Client: How does a small helical binder grip a site made of loops, where oily side chains sit among arginines and exposed backbone? The target is a bacterial IS200/IS605 family transposase.

Target sequence: MPVRIYAHLTWTTFARLPLIDASIAAFLEKFLGAECERQGTRMLAVEIVRDHVHLLIELPAAYNVPRLVQGLKGASARIANRDHIARHESLRWAQGYDLRSVGQRQLTTVEAYVRNQPAHHKGRGREGRESAPAEPVR

Starting binder: FSEYERLVRETRGMSRREKLRMLPIAQRELKRMEDDGDDGDDDDEEEKMMLRFLINILIFDLIVLQ

Computed backbone of the complex, before any changes:
């Protein structure tokens, strides 16, 4: 592989609301990995929390970021809602994303940062232990 | 100003059903943040202000627009 382009891709839920529960997170881990593979992108790390997604990826030489993001963000929300993985069709992303290049020497540091997102949330989410879906909308 | 304008535009793209679902989620999150006020940095305060703004838009749209 003569071309090595690494990126840290991040996006959030609508209004940073806590729209990602455990069921949605499990779906996203599987879907985002498969979509990266389909587009020739290697997913090196993924972290999904209540209100945003972090990906550390290796892009193919002929990468197309808008097409990749459409497949990752656009399709994930549609499928999660269509297939009722998101309760009450509630998964909605904010517009936009953040993509930053990552040097090969920084990969370990960035991977550790991505993986440490749950520890950061533990310090802030003292009551974030909601294990069951919320009550029905009414 | 531009962040608030974006929020208004994104909220306008929501159906009434979506707005009804988002309102209690936003209210619960604001309460959580207010109860967790020990973290009070600049980002937390701006996030609370934006949540209050969102809640007001949702209530207004749901009452006025039916």
């Amino acid at each position: 592989m003569p071309v090595r382009i690494y990126a840290h891709l991040t996006w959030t839920t609508f209004a940073r609301l806590p729209l990602i529960d455990a069921s949605i997170a499990a779906f996203l881990e599987k879907f985002l990995g498969a979509e990266c593979e389909r587009q020739g992108t290697r997913m090196l790390a993924v972290e999904i929390v209540r209100d945003h997604v972090h990906l550390l990826i290796e892009l193919p030489a002929a990468y197309n970021v808008p097409r990749l993001v459409q497949g990752l963000k656009g399709a994930s929300a549609r499928i999660a809602n269509r297939d009722h993985i998101a309760r009450h069709e509630s998964l909605r992303w904010a517009q936009g994303y953040d993509l930053r290049s990552v040097g090969q020497r920084q990969l370990t540091t960035v991977e550790a940062y991505v993986r440490n997102q749950p520890a950061h949330h533990k310090g802030r989410g003292r009551e974030g232990r909601e294990s069951a879906p919320a009550e029905p909308v009414r | 100003f531009s962040e608030y304008e974006r929020l208004v535009r994104e909220t306008r793209g929501m159906s009434r059903r979506e707005k009804l679902r988002m309102l209690p989620i936003a209210q619960r999150e604001l309460k959580r943040m207010e109860d967790d006020g020990d973290d009070g940095d600049d980002d937390d305060e701006e996030e609370k202000m934006m949540l209050r703004f969102l809640i007001n838009i949702l209530i207004f749209d749901l009452i006025v627009l039916q």

Consultant: It has to cover the oily groups while giving the polar ones partners. The binder's three helices meet target F14, L17 and L19 on one loop, and H88, R92 and Q95 on another. All structures and outcomes here are a model's predictions rather than laboratory observations. Each candidate alters the template, meaning the best binder so far, and is compared with it.

Client: What about I25M? That isoleucine in helix 2 rests against target L17 and L19.

Consultant: It scores far below the template. Methionine keeps L19 but loses L17, which suggests that a branched side chain spans the two leucines better than a flexible, linear one.

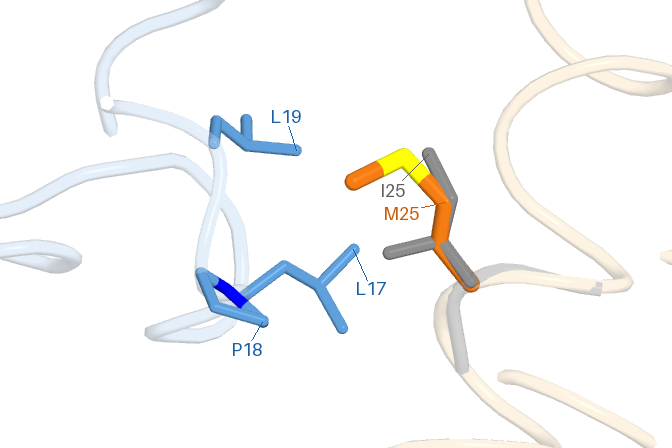
I25M beside target L17, P18 and L19, with the old side chain gray, the new one orange and target residues blue. In every panel, a dashed line is a polar contact in that particular model; the description keeps to bonds found in a majority of the models.

Client: And G13Q with A26S? The glycine grazes target R92, and the alanine lies against target L17.

Consultant: Computed binding goes down. Glutamine only brushes target R92 and Q95, while serine has little contact with L17. A hydroxyl may be a poor neighbor for leucine, but either change could be responsible.

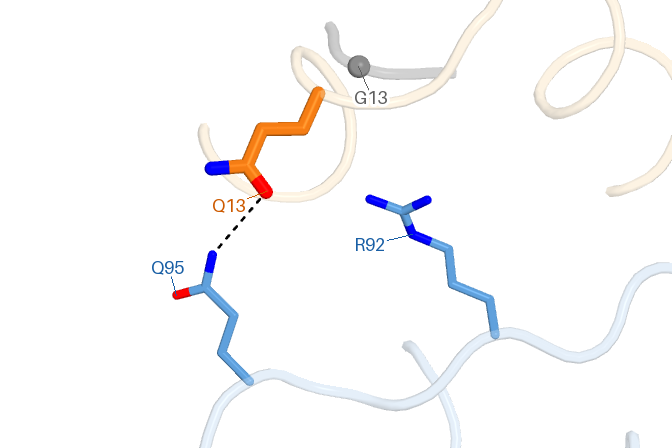
G13Q with target R92 and Q95.

Client: What happens with F1M and R6Y? Neither the terminal phenylalanine nor the helix 1 arginine has a steady target contact.

Consultant: The pair scores above the template, and both are kept. The binder shifts, and its Y6 lies against target F14 and Q95, hydrogen bonding to the Q95 backbone. Binder E10 trades Q95 for a salt bridge with target R92, and binder M22 leaves target L19. Tyrosine's ring and hydroxyl plausibly suit this mixed surface, though its effect is not separated from that of M1, which makes no steady contact.

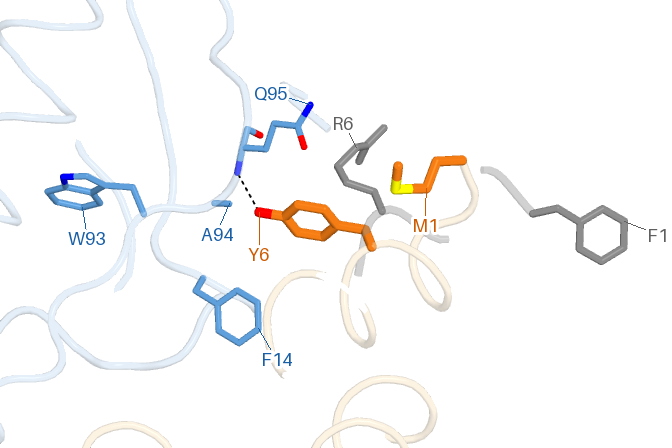
R6Y and F1M, shown with target F14, W93, A94 and Q95.

Client: How does E3A fare? This helix 1 glutamate has no lasting hold on the target.

Consultant: It is predicted to be damaging. Alanine makes no contact either, yet binder Y6 loses its packing on target F14. The effect seems indirect, perhaps through the placement of helix 1.

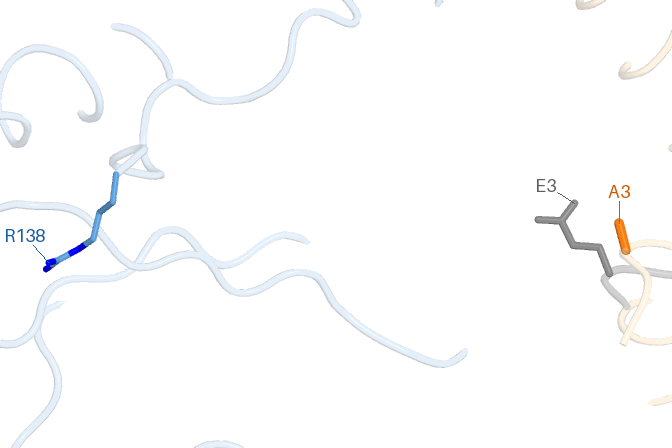
E3A with target R138.

Client: And L51F, in helix 3, where leucine just reaches target L17?

Consultant: This is expected to hurt. The ring does settle against L17, but the binder shifts and its Y6 comes away from target F14. The extra bulk may buy one contact at the expense of another.

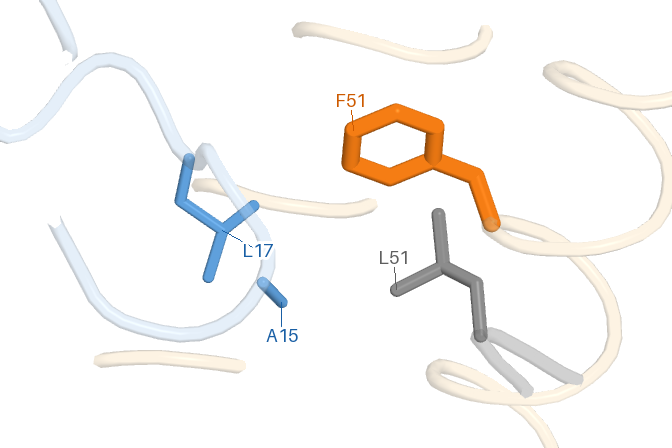
L51F near target A15 and L17.

Client: Binder R32, in helix 2, sits near the like charge of target R50. What does R32Y do?

Consultant: Computed binding falls. The charge pairing disappears, and tyrosine only skims target R124, G125 and R126. The contacts do not explain the decline.

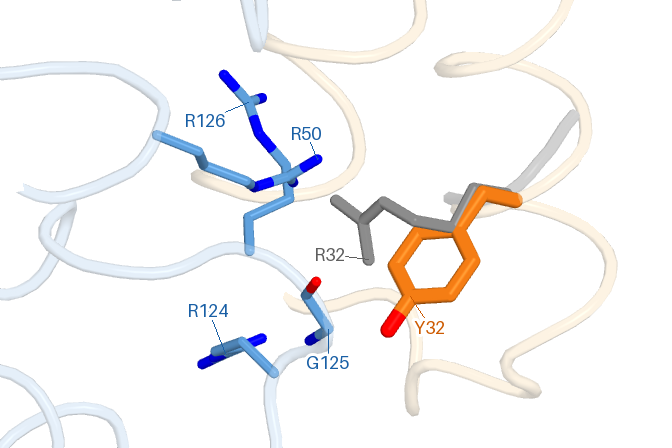
R32Y with target R50, R124, G125 and R126.

Client: What about D41W, at a helix 3 aspartate with no steady target contact?

Consultant: It scores below the template, even though binder I25 gains packing on target L17. Tryptophan finds no steady partner. An exposed ring may be a poor substitute for a charge, but the interface offers no clear cause.

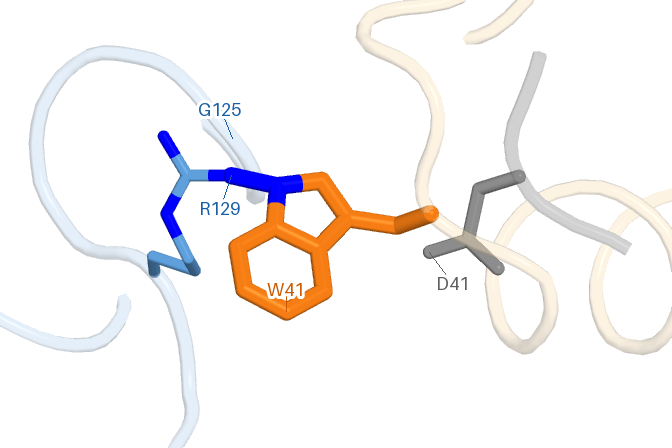
D41W with target G125 and R129.

Client: And P24A? That proline in helix 2 is also out of contact with the target.

Consultant: It is predicted to be advantageous and joins the template. Alanine remains out of contact, but the binder resettles. The backbones of its M1 and S2 now hydrogen bond to target Q95, and its Y6 switches its bond from the backbone of Q95 to that of target W93. Proline lacks the amide hydrogen a helix needs, so replacing it probably changes how the helices present themselves.

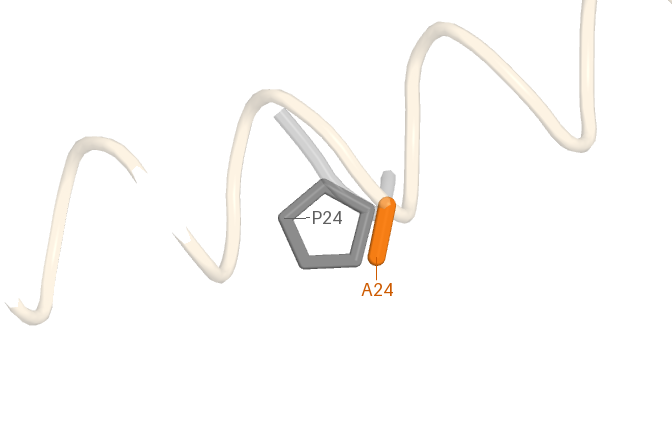
P24A, with no target residue near enough to draw.

Client: Binder L7, in helix 1, nestles against target F14 and A15. How does L7Y do?

Consultant: Computed binding goes down. Tyrosine keeps both neighbors, but binder M1 and S2 lose their bonds to target Q95, and binder M50 leaves A15. The larger ring may push the surrounding parts out of place.

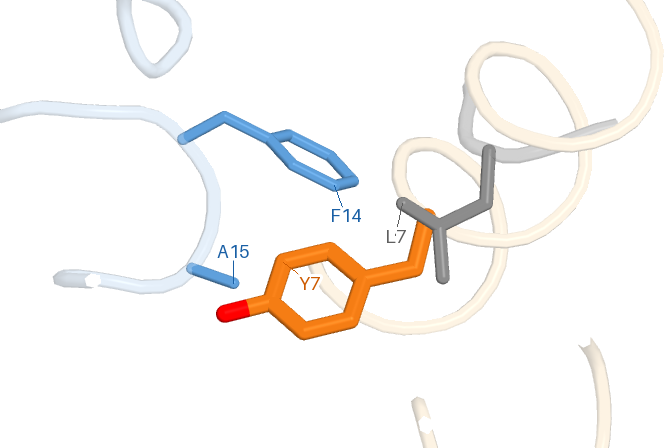
L7Y beside target F14 and A15.

Client: What about S2N, Y6R and A24P together? The serine's backbone bonds to target Q95, the tyrosine lies on target F14, A94 and Q95 while bonding to W93, and the alanine touches nothing on the target.

Consultant: The set is expected to hurt. The binder moves, and none of the new residues holds a contact. Binder E10 swaps target R92 for the Q95 backbone, binder M1 loses Q95, and binder M50 loses target A15. Two changes undo earlier ones, so the result fits a preference for tyrosine and alanine there, without apportioning blame.

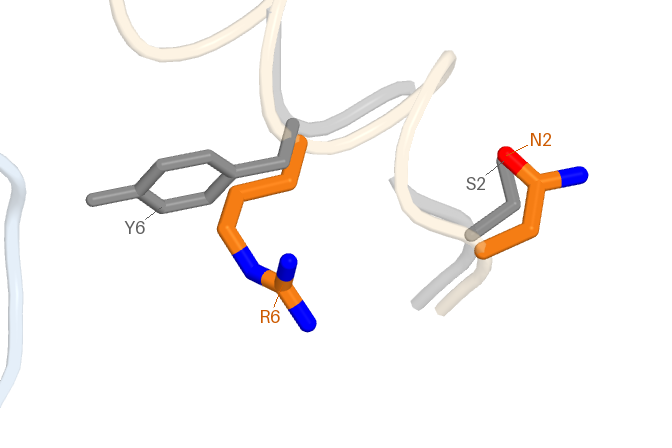
Y6R and S2N, with the old binder overlaid on the new pose and no target residue close enough to draw.

Client: And G13S, M22I and D36E? The glycine grazes target R92, the helix 2 methionine packs against target F14 and L17, and the loop aspartate has no steady contact.

Consultant: Computed binding goes up, and all three enter the template. Serine hydrogen bonds to R92, isoleucine lightly touches target F14, L17, L19 and S90, and glutamate stays clear. A short polar partner for the arginine is an appealing explanation, but no candidate isolates it.

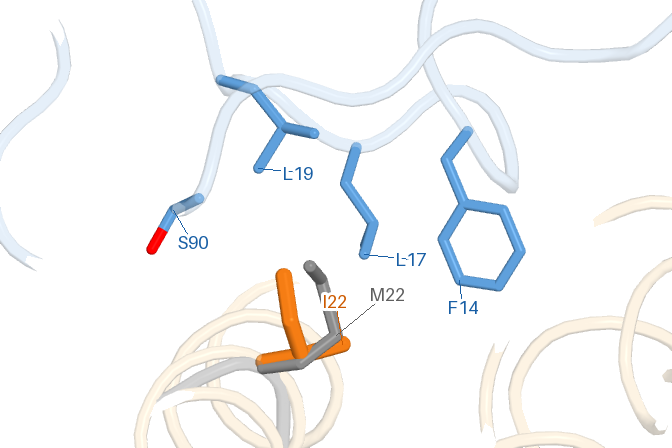
M22I with target F14, L17, L19 and S90, the old binder overlaid on the new pose.

Client: What if L7Y comes with E47R? The leucine now rests on target F14, and the helix 3 glutamate on target R16.

Consultant: That scores below the template. Tyrosine touches target F14 and A15, and the new arginine lies along R16, bonding to the backbones of A15 and R16. But binder M1 and S2 release target Q95, and binder Y6 moves its bond from target W93 to Q95. The terminal bonds also vanish with L7Y alone, making it the likelier culprit.

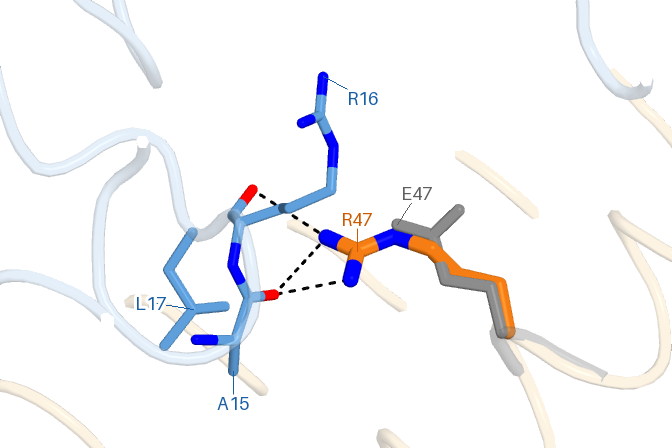
E47R with target A15, R16 and L17, the old binder overlaid on the new pose.

Client: How about S2Q, R17M and A26M? Binder S2 bonds to target Q95, binder R17 brushes target H88, and binder A26 sits against target L17.

Consultant: They are predicted to be severely damaging. Q2 and M17 have no steady contacts. M26 keeps target L17, and binder I22 packs there too, but the binder loses its M1 bond to target Q95, Y6 packing on target F14 and S13 bond to target R92. A bulky residue at 26 might wedge the surfaces apart, though the other changes could matter as much.

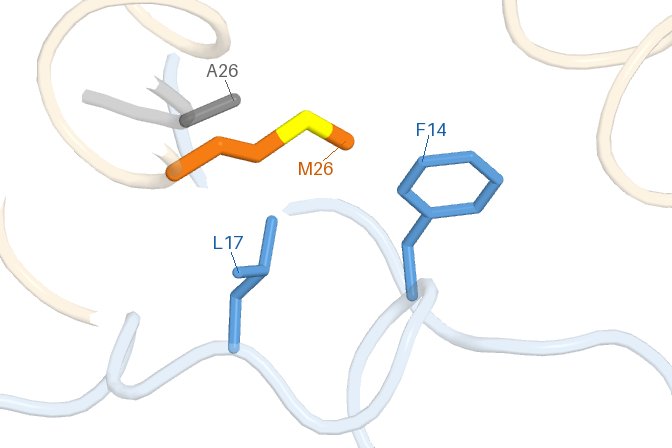
A26M beside target F14 and L17.

Client: And M49K, M50N and F60Y, all in helix 3? Only binder M50 has a steady contact, with target A15.

Consultant: Computed binding drops sharply. None of the replacements engages the target, and the bonds from binder M1 and S2 to target Q95 and from binder Y6 to target W93 disappear. All three changes add polarity, which could disturb the binder's own packing as well as uncover A15.

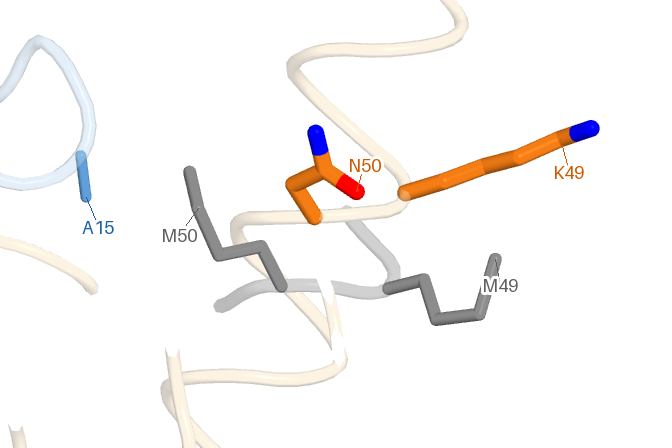
M50N and M49K, shown with target A15.

Client: What about G40D with E47R? The loop glycine has no steady contact, and the glutamate rests on target R16.

Consultant: The pair is predicted to be tolerated, scoring about level, and the template stays. D40 makes no contact. R47 packs along R16 and bonds to its backbone, but brings like charges together. Binder R21 gains a bond to the target R87 backbone, while binder S2 loses target Q95 and binder L51 loses target L17. Gains and losses may simply cancel.

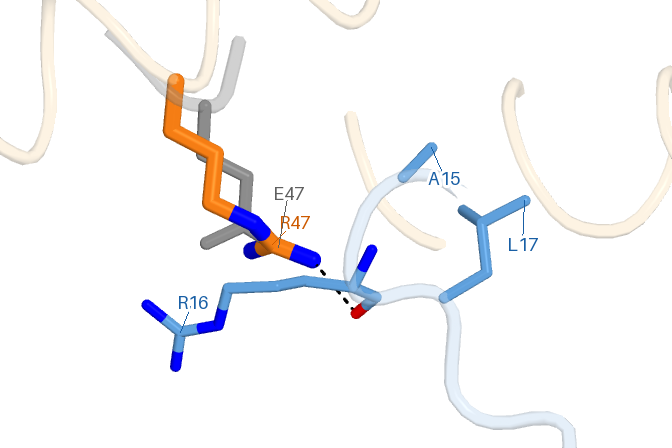
E47R near target A15, R16 and L17.

Client: And E3S? That glutamate now just brushes target Q95.

Consultant: It is expected to hurt badly. Serine has no steady contact, binder M1 and S2 lose Q95, and binder A26 loses target L17. Since alanine also scores below glutamate, its charge or length may help position the start of helix 1.

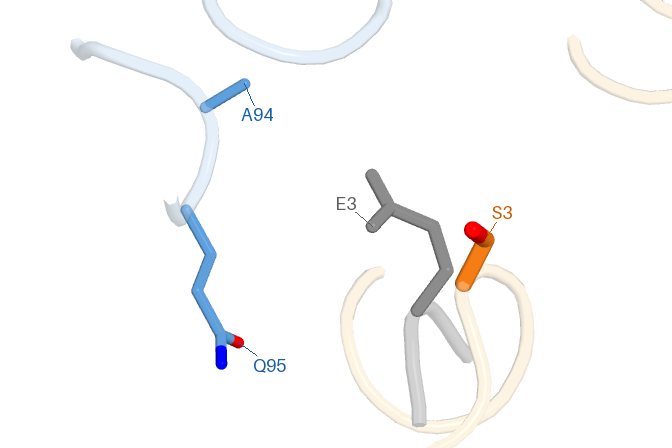
E3S with target A94 and Q95.

Client: Which design comes out best?

Consultant: The one carrying F1M, R6Y, G13S, M22I, P24A and D36E. It scores far above the start, with a confidently predicted interface.

Final binder: MSEYEYLVRETRSMSRREKLRILAIAQRELKRMEDEGDDGDDDDEEEKMMLRFLINILIFDLIVLQ

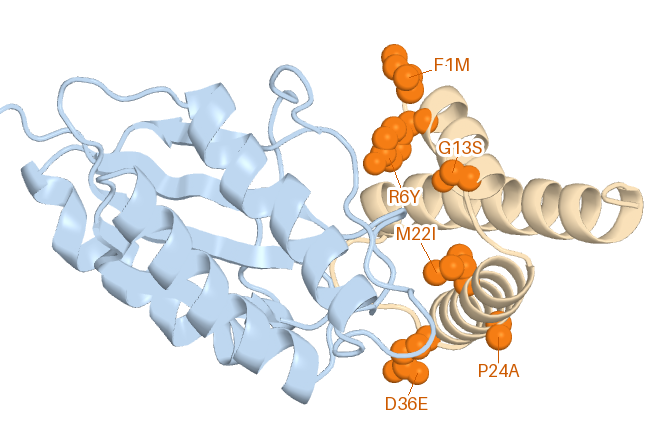
The whole final complex, with the target pale blue, the binder pale orange and side chains that differ from the start as orange spheres.

Client: So what does this target want from a binder?

Consultant: The predictions favor a closely fitted nonpolar surface. Binder Y6, L7, M14 and L54 gather around target F14, while branched I25, small A26 and L51 cover target L17, and binder M50 covers target A15. Around that core, they favor polar partners: acidic E10 and E18 and short S13 for target R92, the Y6 hydroxyl for the target W93 backbone, and the binder's first two backbone units for target Q95.

They also favor keeping glutamate at binder position 3 and alanine at 24, although neither makes much contact. They disfavor methionine at 25, larger rings at 7 and 51, and tyrosine at 32 or tryptophan at 41. With less certainty, because those changes come in groups, they argue against a polar or bulky residue at 26 and against making the oily positions of helix 3 polar.